User: An aspartate in a loop of my target, a response regulatory domain-containing protein, sits against a nanobody's CDR2. How do the two proteins meet?

Target: MSAPLALTVEDSTDQSALLRLLLEREGFEVFATADAESAIAAFAEISPSLAIIDLRLPGLTGEECSQRLRERFPDCFIVISSVLDPADYPEADAALPKPVTSAAMHELVVGLAA

Starting nanobody: QVQLQESGGGLVQPGGSLRLSCAASGFTFSNYYMYWVRQAPEKGLEWVSTISRTGGNTYYKDSVKGRFTVSRDNAKNTLYLQMNSLKPEDAAQYYCAKMDVIVTADGIEYASRGQGTQVTVSS

This is the structural model for those sequences.
């Protein structure tokens, strides 16, 4: 049985490295991208079960990225992770406000997705 | 208005089975991940199971994996939980829940849930 795949869309190298560390601790393989365009280009090659998307991205917004993900992978669990107030997040399956902690990531994975 | 109504609880002996249902209305059911959560007396809410929008992905708390099966019928706007090999530890009020979960270090907050259905397991 192969490890589940998580897609991260995060332009900050420090935040992307943090997400990778935390997701790998939870048993995910990670496909990390720095922008929505790179994530979308990868759709032909990956099949993520979880996606963690920052709202403020260069180019296409995190909201556009999440819409494209939902259309392509209707069962992918979509998480918005931003410094913005969660009340301002677009529709998603969960909100994971920054700063992301190991405890919050664990609760997300154990309670919502494998 | 979002409405979720659980049913199918009852009293069962250890090792027995129950099938819970959750009737949904007031929203587009097929657009949402759905959840089963439970609460024993003087305990917090405990996540039990998750099912993806189409039902293609299912997830279970370790203690129920292999015994419980979550499913959905999007044409009937209904969520199900088949509970087999029930243990006294499974006794709780069971709730179905939908969408917009905020995850923090303090746990998971569910935006909407029903009134629940009681599951009692006693010898």
């Amino acid at each position: 049985m192969s490890a589940p795949l998580a897609l991260t869309v995060e332009d900050s190298t420090d935040q992307s490295a943090l997400l990778r560390l935390l997701l790998e601790r939870e048993g995910f393989e990670v496909f990390a991208t720095a922008d929505a365009e790179s994530a979308i280009a990868a759709f032909a090659e990956i099949s993520p079960s979880l996606a963690i998307i920052d709202l403020r991205l260069p180019g296409l917004t995190g909201e556009e990225c999440s819409q494209r993900l939902r259309e392509r992978f209707p069962d992918c669990f979509i998480v918005i992770s931003s410094v913005l107030d969660p009340a301002d997040y677009p529709e998603a399956d969960a909100a994971l406000p920054k700063p992301v902690t190991s405890a919050a990531m664990h609760e997300l994975v154990v309670g919502l997705a494998a | 208005q979002v409405q979720l109504q659980e049913s199918g609880g009852g009293l069962v002996q250890p090792g027995g089975s129950l099938r819970l249902s959750c009737a949904a209305s007031g929203f587009t059911f097929s657009n949402y991940y759905m959840y089963w959560v439970r609460q024993a007396p003087e305990k917090g809410l405990e996540w039990v199971s998750t099912i993806s929008r189409t039902g293609g992905n299912t997830y279970y708390k370790d203690s129920v994996k292999g015994r419980f099966t979550v499913s959905r019928d999007n044409a009937k706007n209904t969520l199900y939980l088949q509970m087999n090999s029930l243990k006294p530890e499974d006794a709780a009020q069971y709730y179905c829940a939908k969408m917009d979960v905020i995850v923090t270090a303090d746990g998971i907050e569910y935006a909407s849930r029903g009134q629940g259905t009681q599951v009692t397991v006693s010898s």

Advisor: All structures and binding effects here are computed, not measured. Numbering runs sequentially along each chain, without an antibody scheme. That aspartate, target Asp75, hydrogen-bonds to binder Ser52, Arg53 and Thr54. In CDR1, Tyr33 lies against target Phe77 and Asp93, while CDR3 pairs with the backbone of target Ala95 and reaches the helix carrying Glu107. This nanobody is the initial baseline, and every edit is to the binder.

User: What does S52R/T54Y do? Both original residues bond to target Asp75, and Thr54 also touches target Pro74.

Advisor: Predicted affinity decreases sharply, and no reliable pose emerges. Two bulky replacements probably cannot fit where the small hydroxyl side chains did.

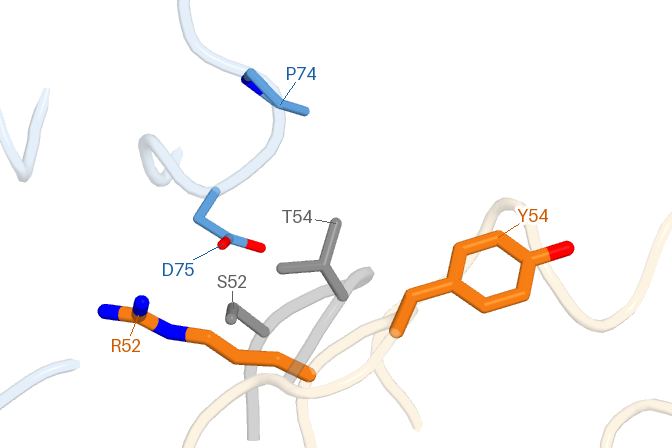
S52R/T54Y beside target Pro74 and Asp75, with old side chains gray, new ones orange and target residues blue. Dashes in these pictures mark polar contacts in a single prediction; the text counts only contacts that most of the models share.

User: And Y59F, where CDR2's Tyr59 rests on target Leu112 and Ala113?

Advisor: Predicted affinity is essentially unchanged, so the baseline stays. Phe59 only grazes those residues, but the hydroxyl appears dispensable.

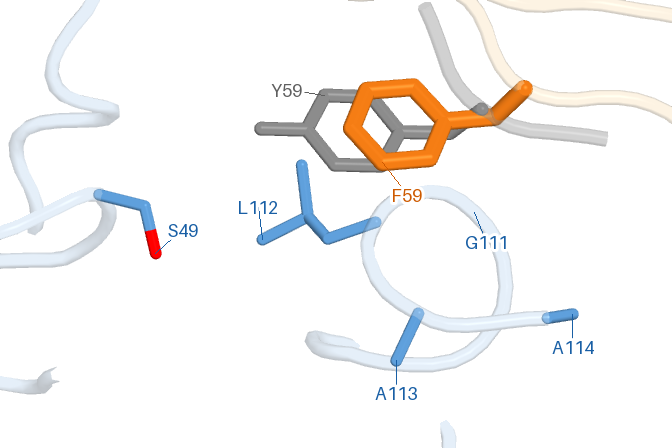
Y59F near target Gly111, Leu112 and Ala113.

User: In CDR3, Thr104 and Ala105 skim the target around Ala104. What about T104S/A105P?

Advisor: This candidate leaves predicted affinity level and is not kept. Both new residues remain peripheral, which may explain the tolerance.

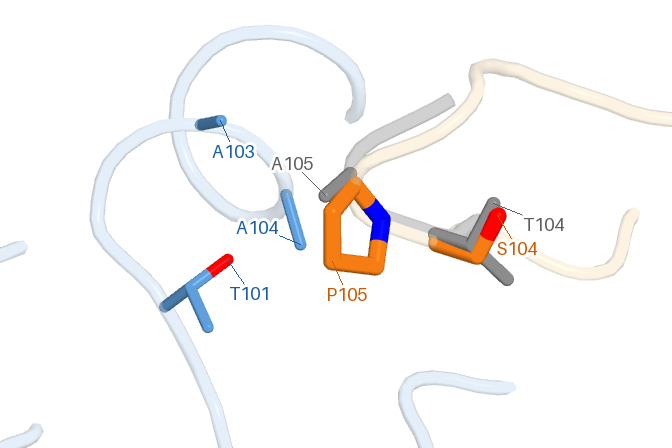
T104S/A105P near target Thr101, Ala103 and Ala104.

User: T50F/T54F replaces CDR2 threonines that bond to the target's Gly111 backbone and Asp75, respectively. What happens?

Advisor: There is a large decrease in predicted affinity, with no dependable pose. Phenylalanine adds bulk and lacks a hydroxyl, which could hurt at either position.

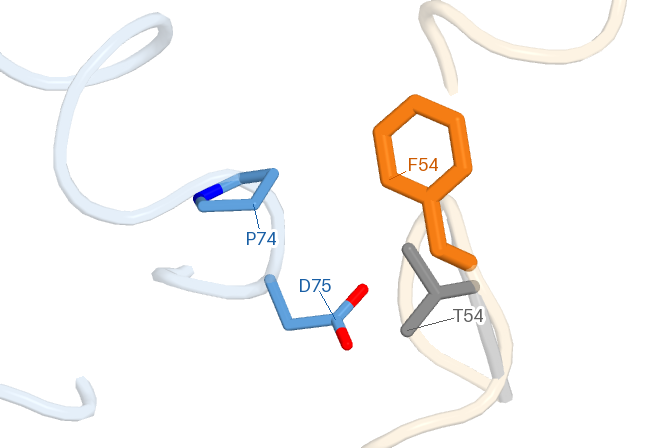
T54F beside target Pro74 and Asp75.

User: How about S52V/V101F? Ser52 bonds to target Asp75, while CDR3's Val101 touches target Ala94 and pairs with Ala95.

Advisor: Predicted affinity decreases, and the binder's placement becomes uncertain. Losing the serine hydroxyl is a plausible cause, but the edits are not separated.

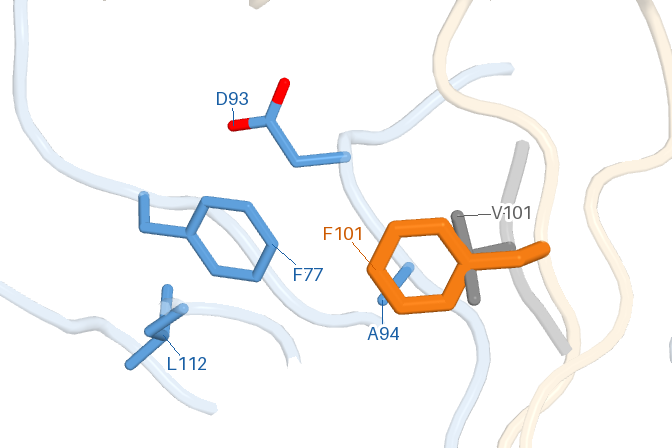
V101F near target Phe77, Asp93, Ala94 and Leu112.

User: What if S52Y alone replaces that partner of target Asp75?

Advisor: Predicted affinity decreases steeply, again without a convincing pose. Together with the arginine and valine candidates, this suggests the position needs a small hydrogen-bonding side chain.

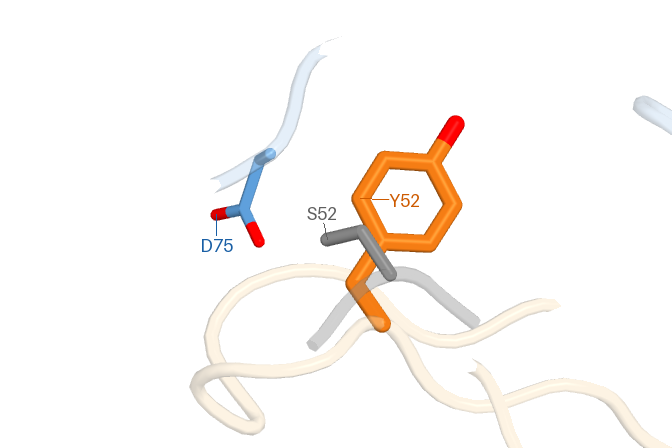
S52Y beside target Asp75.

User: CDR3's Ile108 leans on target Glu107. What does I108R do?

Advisor: Predicted affinity increases, and I108R enters the baseline. Arg108 hydrogen-bonds to the backbone of target Glu107, while binder Tyr59 trades contact with target Ala113 for Gly111. A long, positive hydrogen-bond donor plausibly suits this acidic part of the helix.

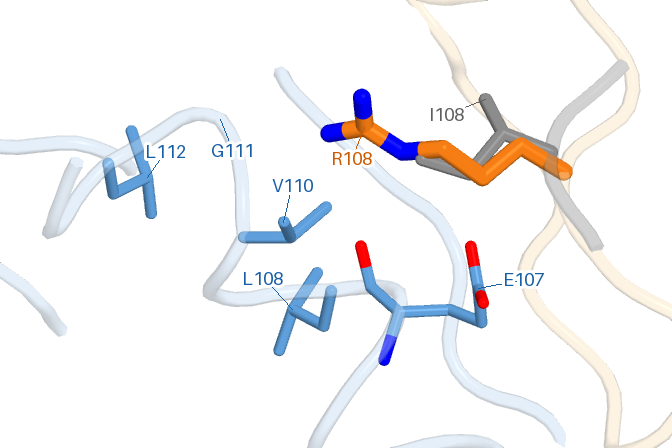
I108R near target Glu107, Val110 and Gly111.

User: What about Y32S/V101F? CDR1's Tyr32 bonds to target Glu91, and Val101 pairs with the backbone of target Ala95.

Advisor: A large increase in predicted affinity carries both edits forward. Ser32 has no lasting target contact. Phe101 keeps the backbone pairing and spreads across target Tyr89 and Ala92 through Ala95, although binder Arg108 loses its backbone bond. The wider packing probably helps, but neither edit is tested alone.

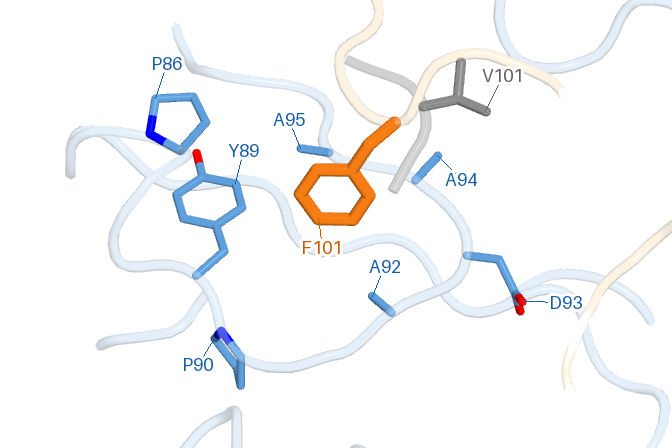
V101F near target Tyr89, Ala92, Asp93, Ala94 and Ala95.

User: Y33Q/F101Y alters that ring and Tyr33, which bonds to the target's Asp75 and Phe77 backbones and touches its Cys76, Phe77, Asp93 and Leu112. How does it fare?

Advisor: Predicted affinity decreases greatly. Gln33 retains only packing against target Phe77, while Tyr101 loses target Tyr89. Removing the ring at 33 looks costlier, though both edits may contribute.

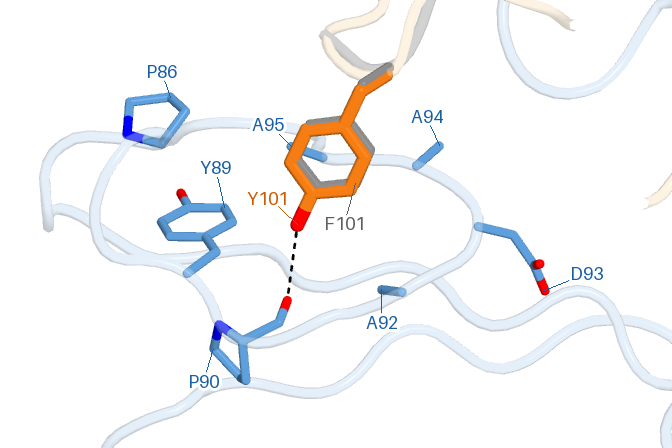
F101Y near target Tyr89, Asp93 and Ala95.

User: And Y35L/G55Y? CDR1's Tyr35 brushes target Phe77, Val110 and Leu112, and CDR2's Gly55 just reaches target Asp75.

Advisor: The pair decreases predicted affinity sharply. Leu35 makes no stable contact, Tyr55 remains marginal, and binder Phe101 loses much of its packing. One or both original residues may support the interface indirectly.

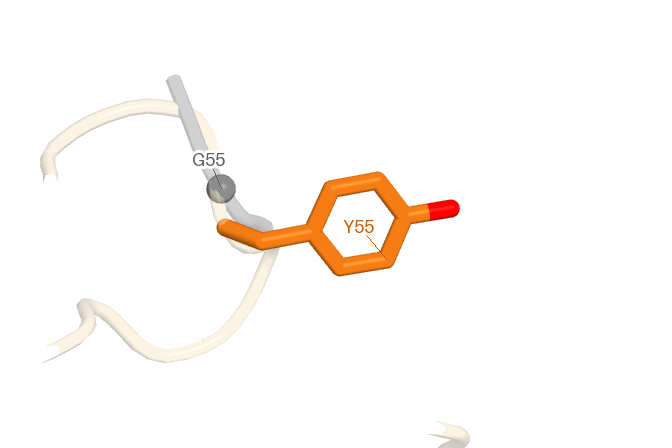
G55Y, with no target residue close enough to draw.

User: CDR2's Gly56 also lies at the edge of target Asp75. What does G56S give?

Advisor: A decrease in predicted affinity. Ser56 still makes little contact, but binder Asn57 loses its bond to the target's Asp75 backbone, and binder Tyr33 loses target Cys76. The loop may be subtly displaced.

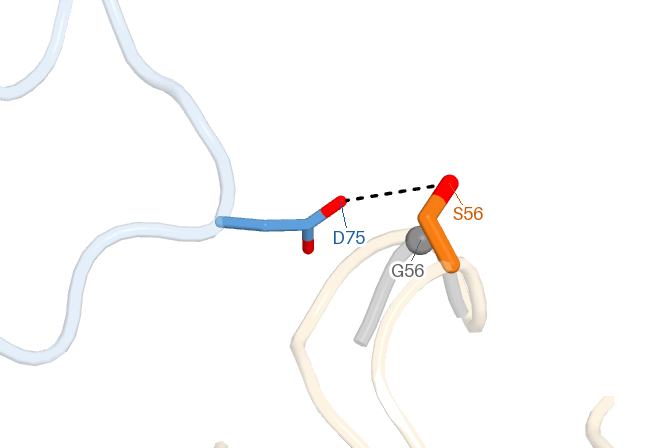
G56S beside target Asp75.

User: What about D100F/T104S in CDR3? Asp100 has no persistent target contact, and Thr104 grazes target Ala104 and Glu107.

Advisor: Predicted affinity increases, making this candidate the baseline. The pose shifts, and Phe100 settles against target Phe77, Ala94 and Leu108, pairing its backbone with target Asp93 and Ala95. Binder Tyr33 and Thr50 lose their bonds to target Phe77 and Gly111, respectively. Ser104 has no steady contact, and T104S is neutral alongside A105P, so a ring covering this hydrophobic patch is the likelier explanation, though it is not isolated.

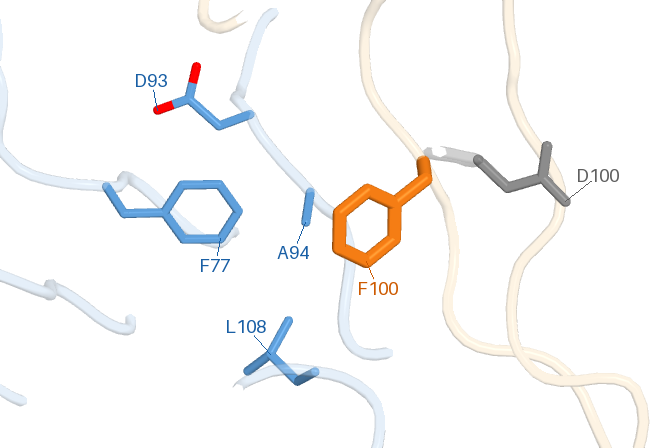
D100F near target Phe77, Asp93, Ala94 and Leu108.

User: Gly56 still only brushes target Asp75. How does G56R compare?

Advisor: Predicted affinity holds steady, and the baseline keeps glycine. Arg56 scarcely engages the aspartate, and binder Ile102 loses packing against target Leu96 and Leu108. The contacts do not explain why arginine is tolerated here when serine is costly in the earlier baseline.

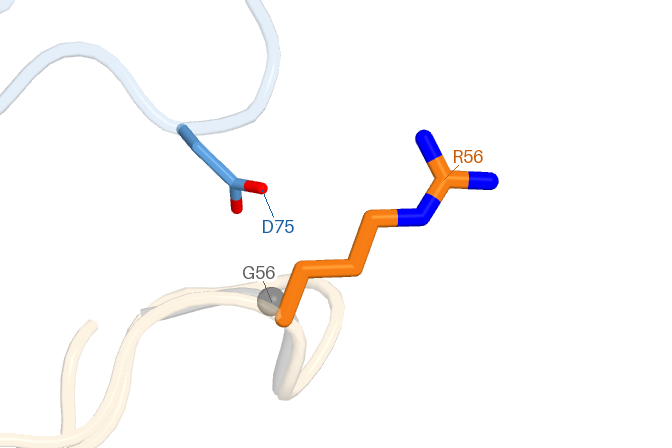
G56R beside target Asp75.

User: Tyr33 now lies against target Asp75, Cys76, Phe77 and Asp93, with hydrogen bonds to both aspartate residues. What does Y33R do?

Advisor: It decreases predicted affinity drastically, leaving no trustworthy pose. Despite the nearby acids, positive charge apparently cannot replace the tyrosine's fit.

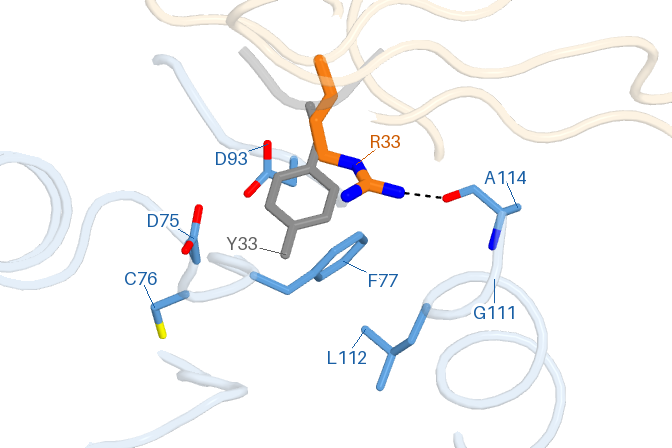
Y33R near target Asp75, Cys76, Phe77 and Asp93.

User: And Y33K/F101W, changing that same tyrosine along with Phe101, which now touches target Pro86 and Ala95?

Advisor: Predicted affinity again decreases sharply, and the pose is unresolved. Losing Tyr33 could be enough to explain it, so tryptophan's own effect remains unknown.

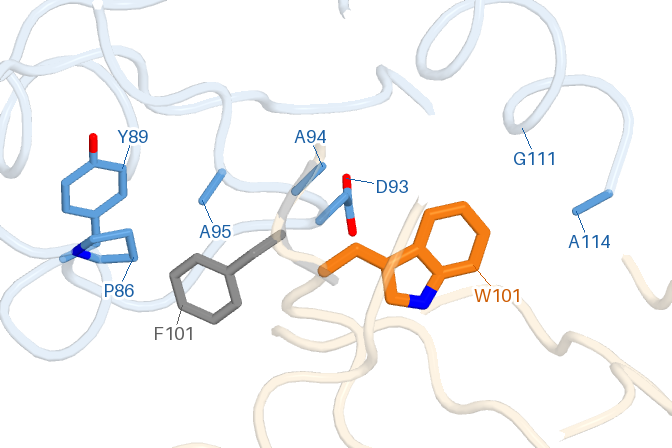
F101W near target Pro86, Tyr89 and Ala95.

User: Y33H/G56S puts a different ring at Tyr33's site and replaces the glycine bordering target Asp75. What follows?

Advisor: A large decrease in predicted affinity. The pose moves, and His33 touches target Asp75, Phe77 and Asp93, bonding to Asp93, but loses Cys76 and the Asp75 backbone bond. Histidine may be too short, although G56S is also unfavorable alone in an earlier baseline.

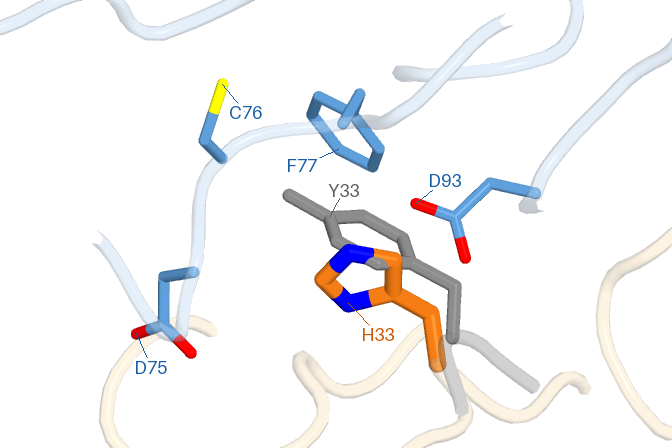
Y33H near target Asp75, Cys76, Phe77 and Asp93.

User: What about Y33F/R108I? Tyr33 bonds to the target's Asp75 backbone, and Arg108 now forms a salt bridge with target Glu107 and bonds to the backbone there and at Val110.

Advisor: Predicted affinity decreases. Phe33 preserves the ring's packing and Ile108 still touches target Glu107, but both positions lose their polar interactions. Those bonds probably matter, in proportions this pair cannot reveal.

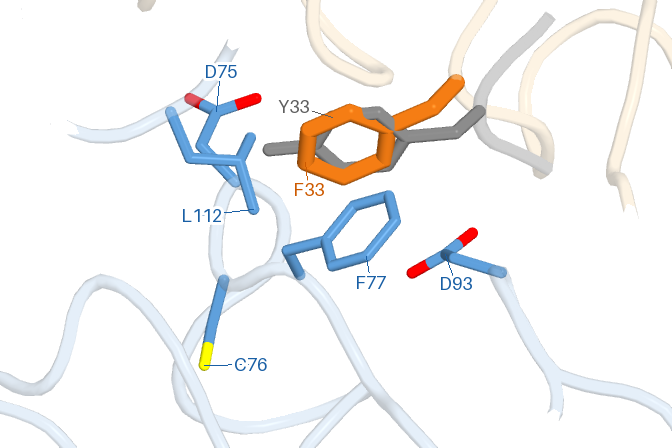
Y33F near target Asp75, Cys76, Phe77 and Asp93.

User: Consider R53E/T54L. Arg53 sits near target Arg70, bonds to the target's backbone from Pro74 to Cys76 and forms a salt bridge with its Asp93. Thr54 bonds to target Asp75.

Advisor: Predicted affinity decreases heavily, with no credible pose. Any relief of repulsion from target Arg70 is presumably outweighed by placing glutamate near two aspartates, losing the threonine hydroxyl, or both.

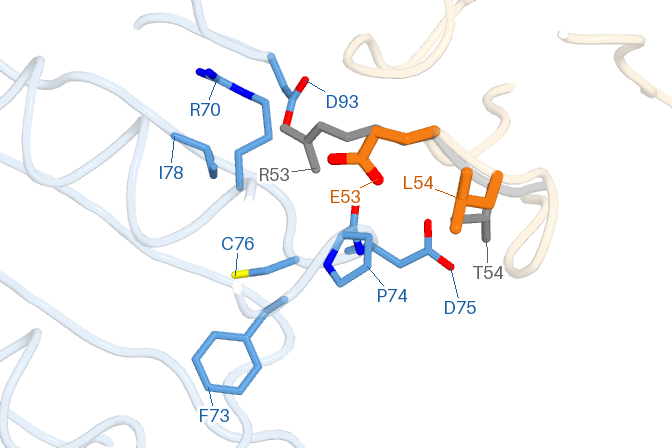
R53E/T54L laid onto the earlier design's pose, near target Arg70, Pro74, Asp75 and Asp93.

User: CDR3's Ile102 pairs with the backbone of target Ala95 and contacts target Leu96, Ala104, Glu107 and Leu108. What does I102L change?

Advisor: Predicted affinity stays about the same, and isoleucine remains. Leucine reproduces those contacts, suggesting that either branched hydrophobic shape fits.

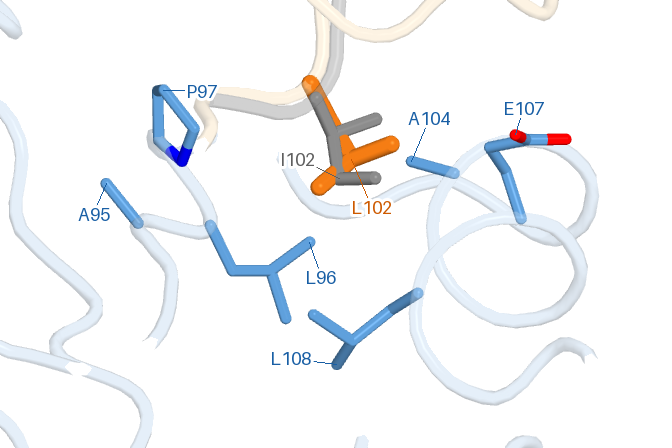
I102L near target Ala95, Leu96, Ala104, Glu107 and Leu108.

User: Which design comes out best overall?

Advisor: The baseline carrying Y32S/D100F/V101F/T104S/I108R. Its predicted affinity is far above the starting nanobody's, and its interface is modelled with confidence.

Final nanobody: QVQLQESGGGLVQPGGSLRLSCAASGFTFSNSYMYWVRQAPEKGLEWVSTISRTGGNTYYKDSVKGRFTVSRDNAKNTLYLQMNSLKPEDAAQYYCAKMFFIVSADGREYASRGQGTQVTVSS

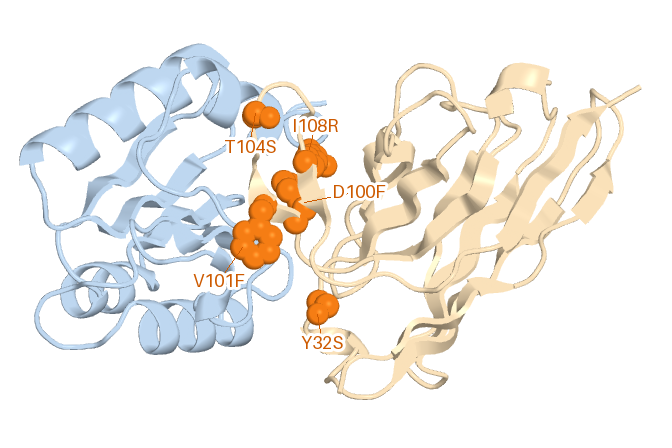
The whole final complex, with the target pale blue, the binder pale orange and side chains that differ from the start as orange spheres.

User: What does this target want from a binder?

Advisor: The predictions favor a polar grip on the target's Asp75 loop combined with hydrophobic packing from CDR3. In CDR2, that means small hydroxyl side chains at 52 and 54, plus Arg53 reaching target Asp93. In CDR1, Tyr33 supplies both a ring against target Phe77 and a bond to the target's Asp75 backbone, with binder Tyr35 packing nearby.

In CDR3, the favored design has phenylalanines at 100 and 101, though each arrives with a second edit, and isoleucine or leucine at 102. This stretch pairs with the backbone of target Asp93 and Ala95 while covering the neighboring nonpolar surface. Arginine at binder position 108 suits target Glu107.

Binder positions 59, 104 and 105 tolerate the edits tried. The predictions argue against replacing Tyr33, putting bulky side chains at 52 or 54, or using serine at 56. Reversing the charge at 53 and editing 35, 50 or 55 also look risky, though that evidence comes only from paired edits.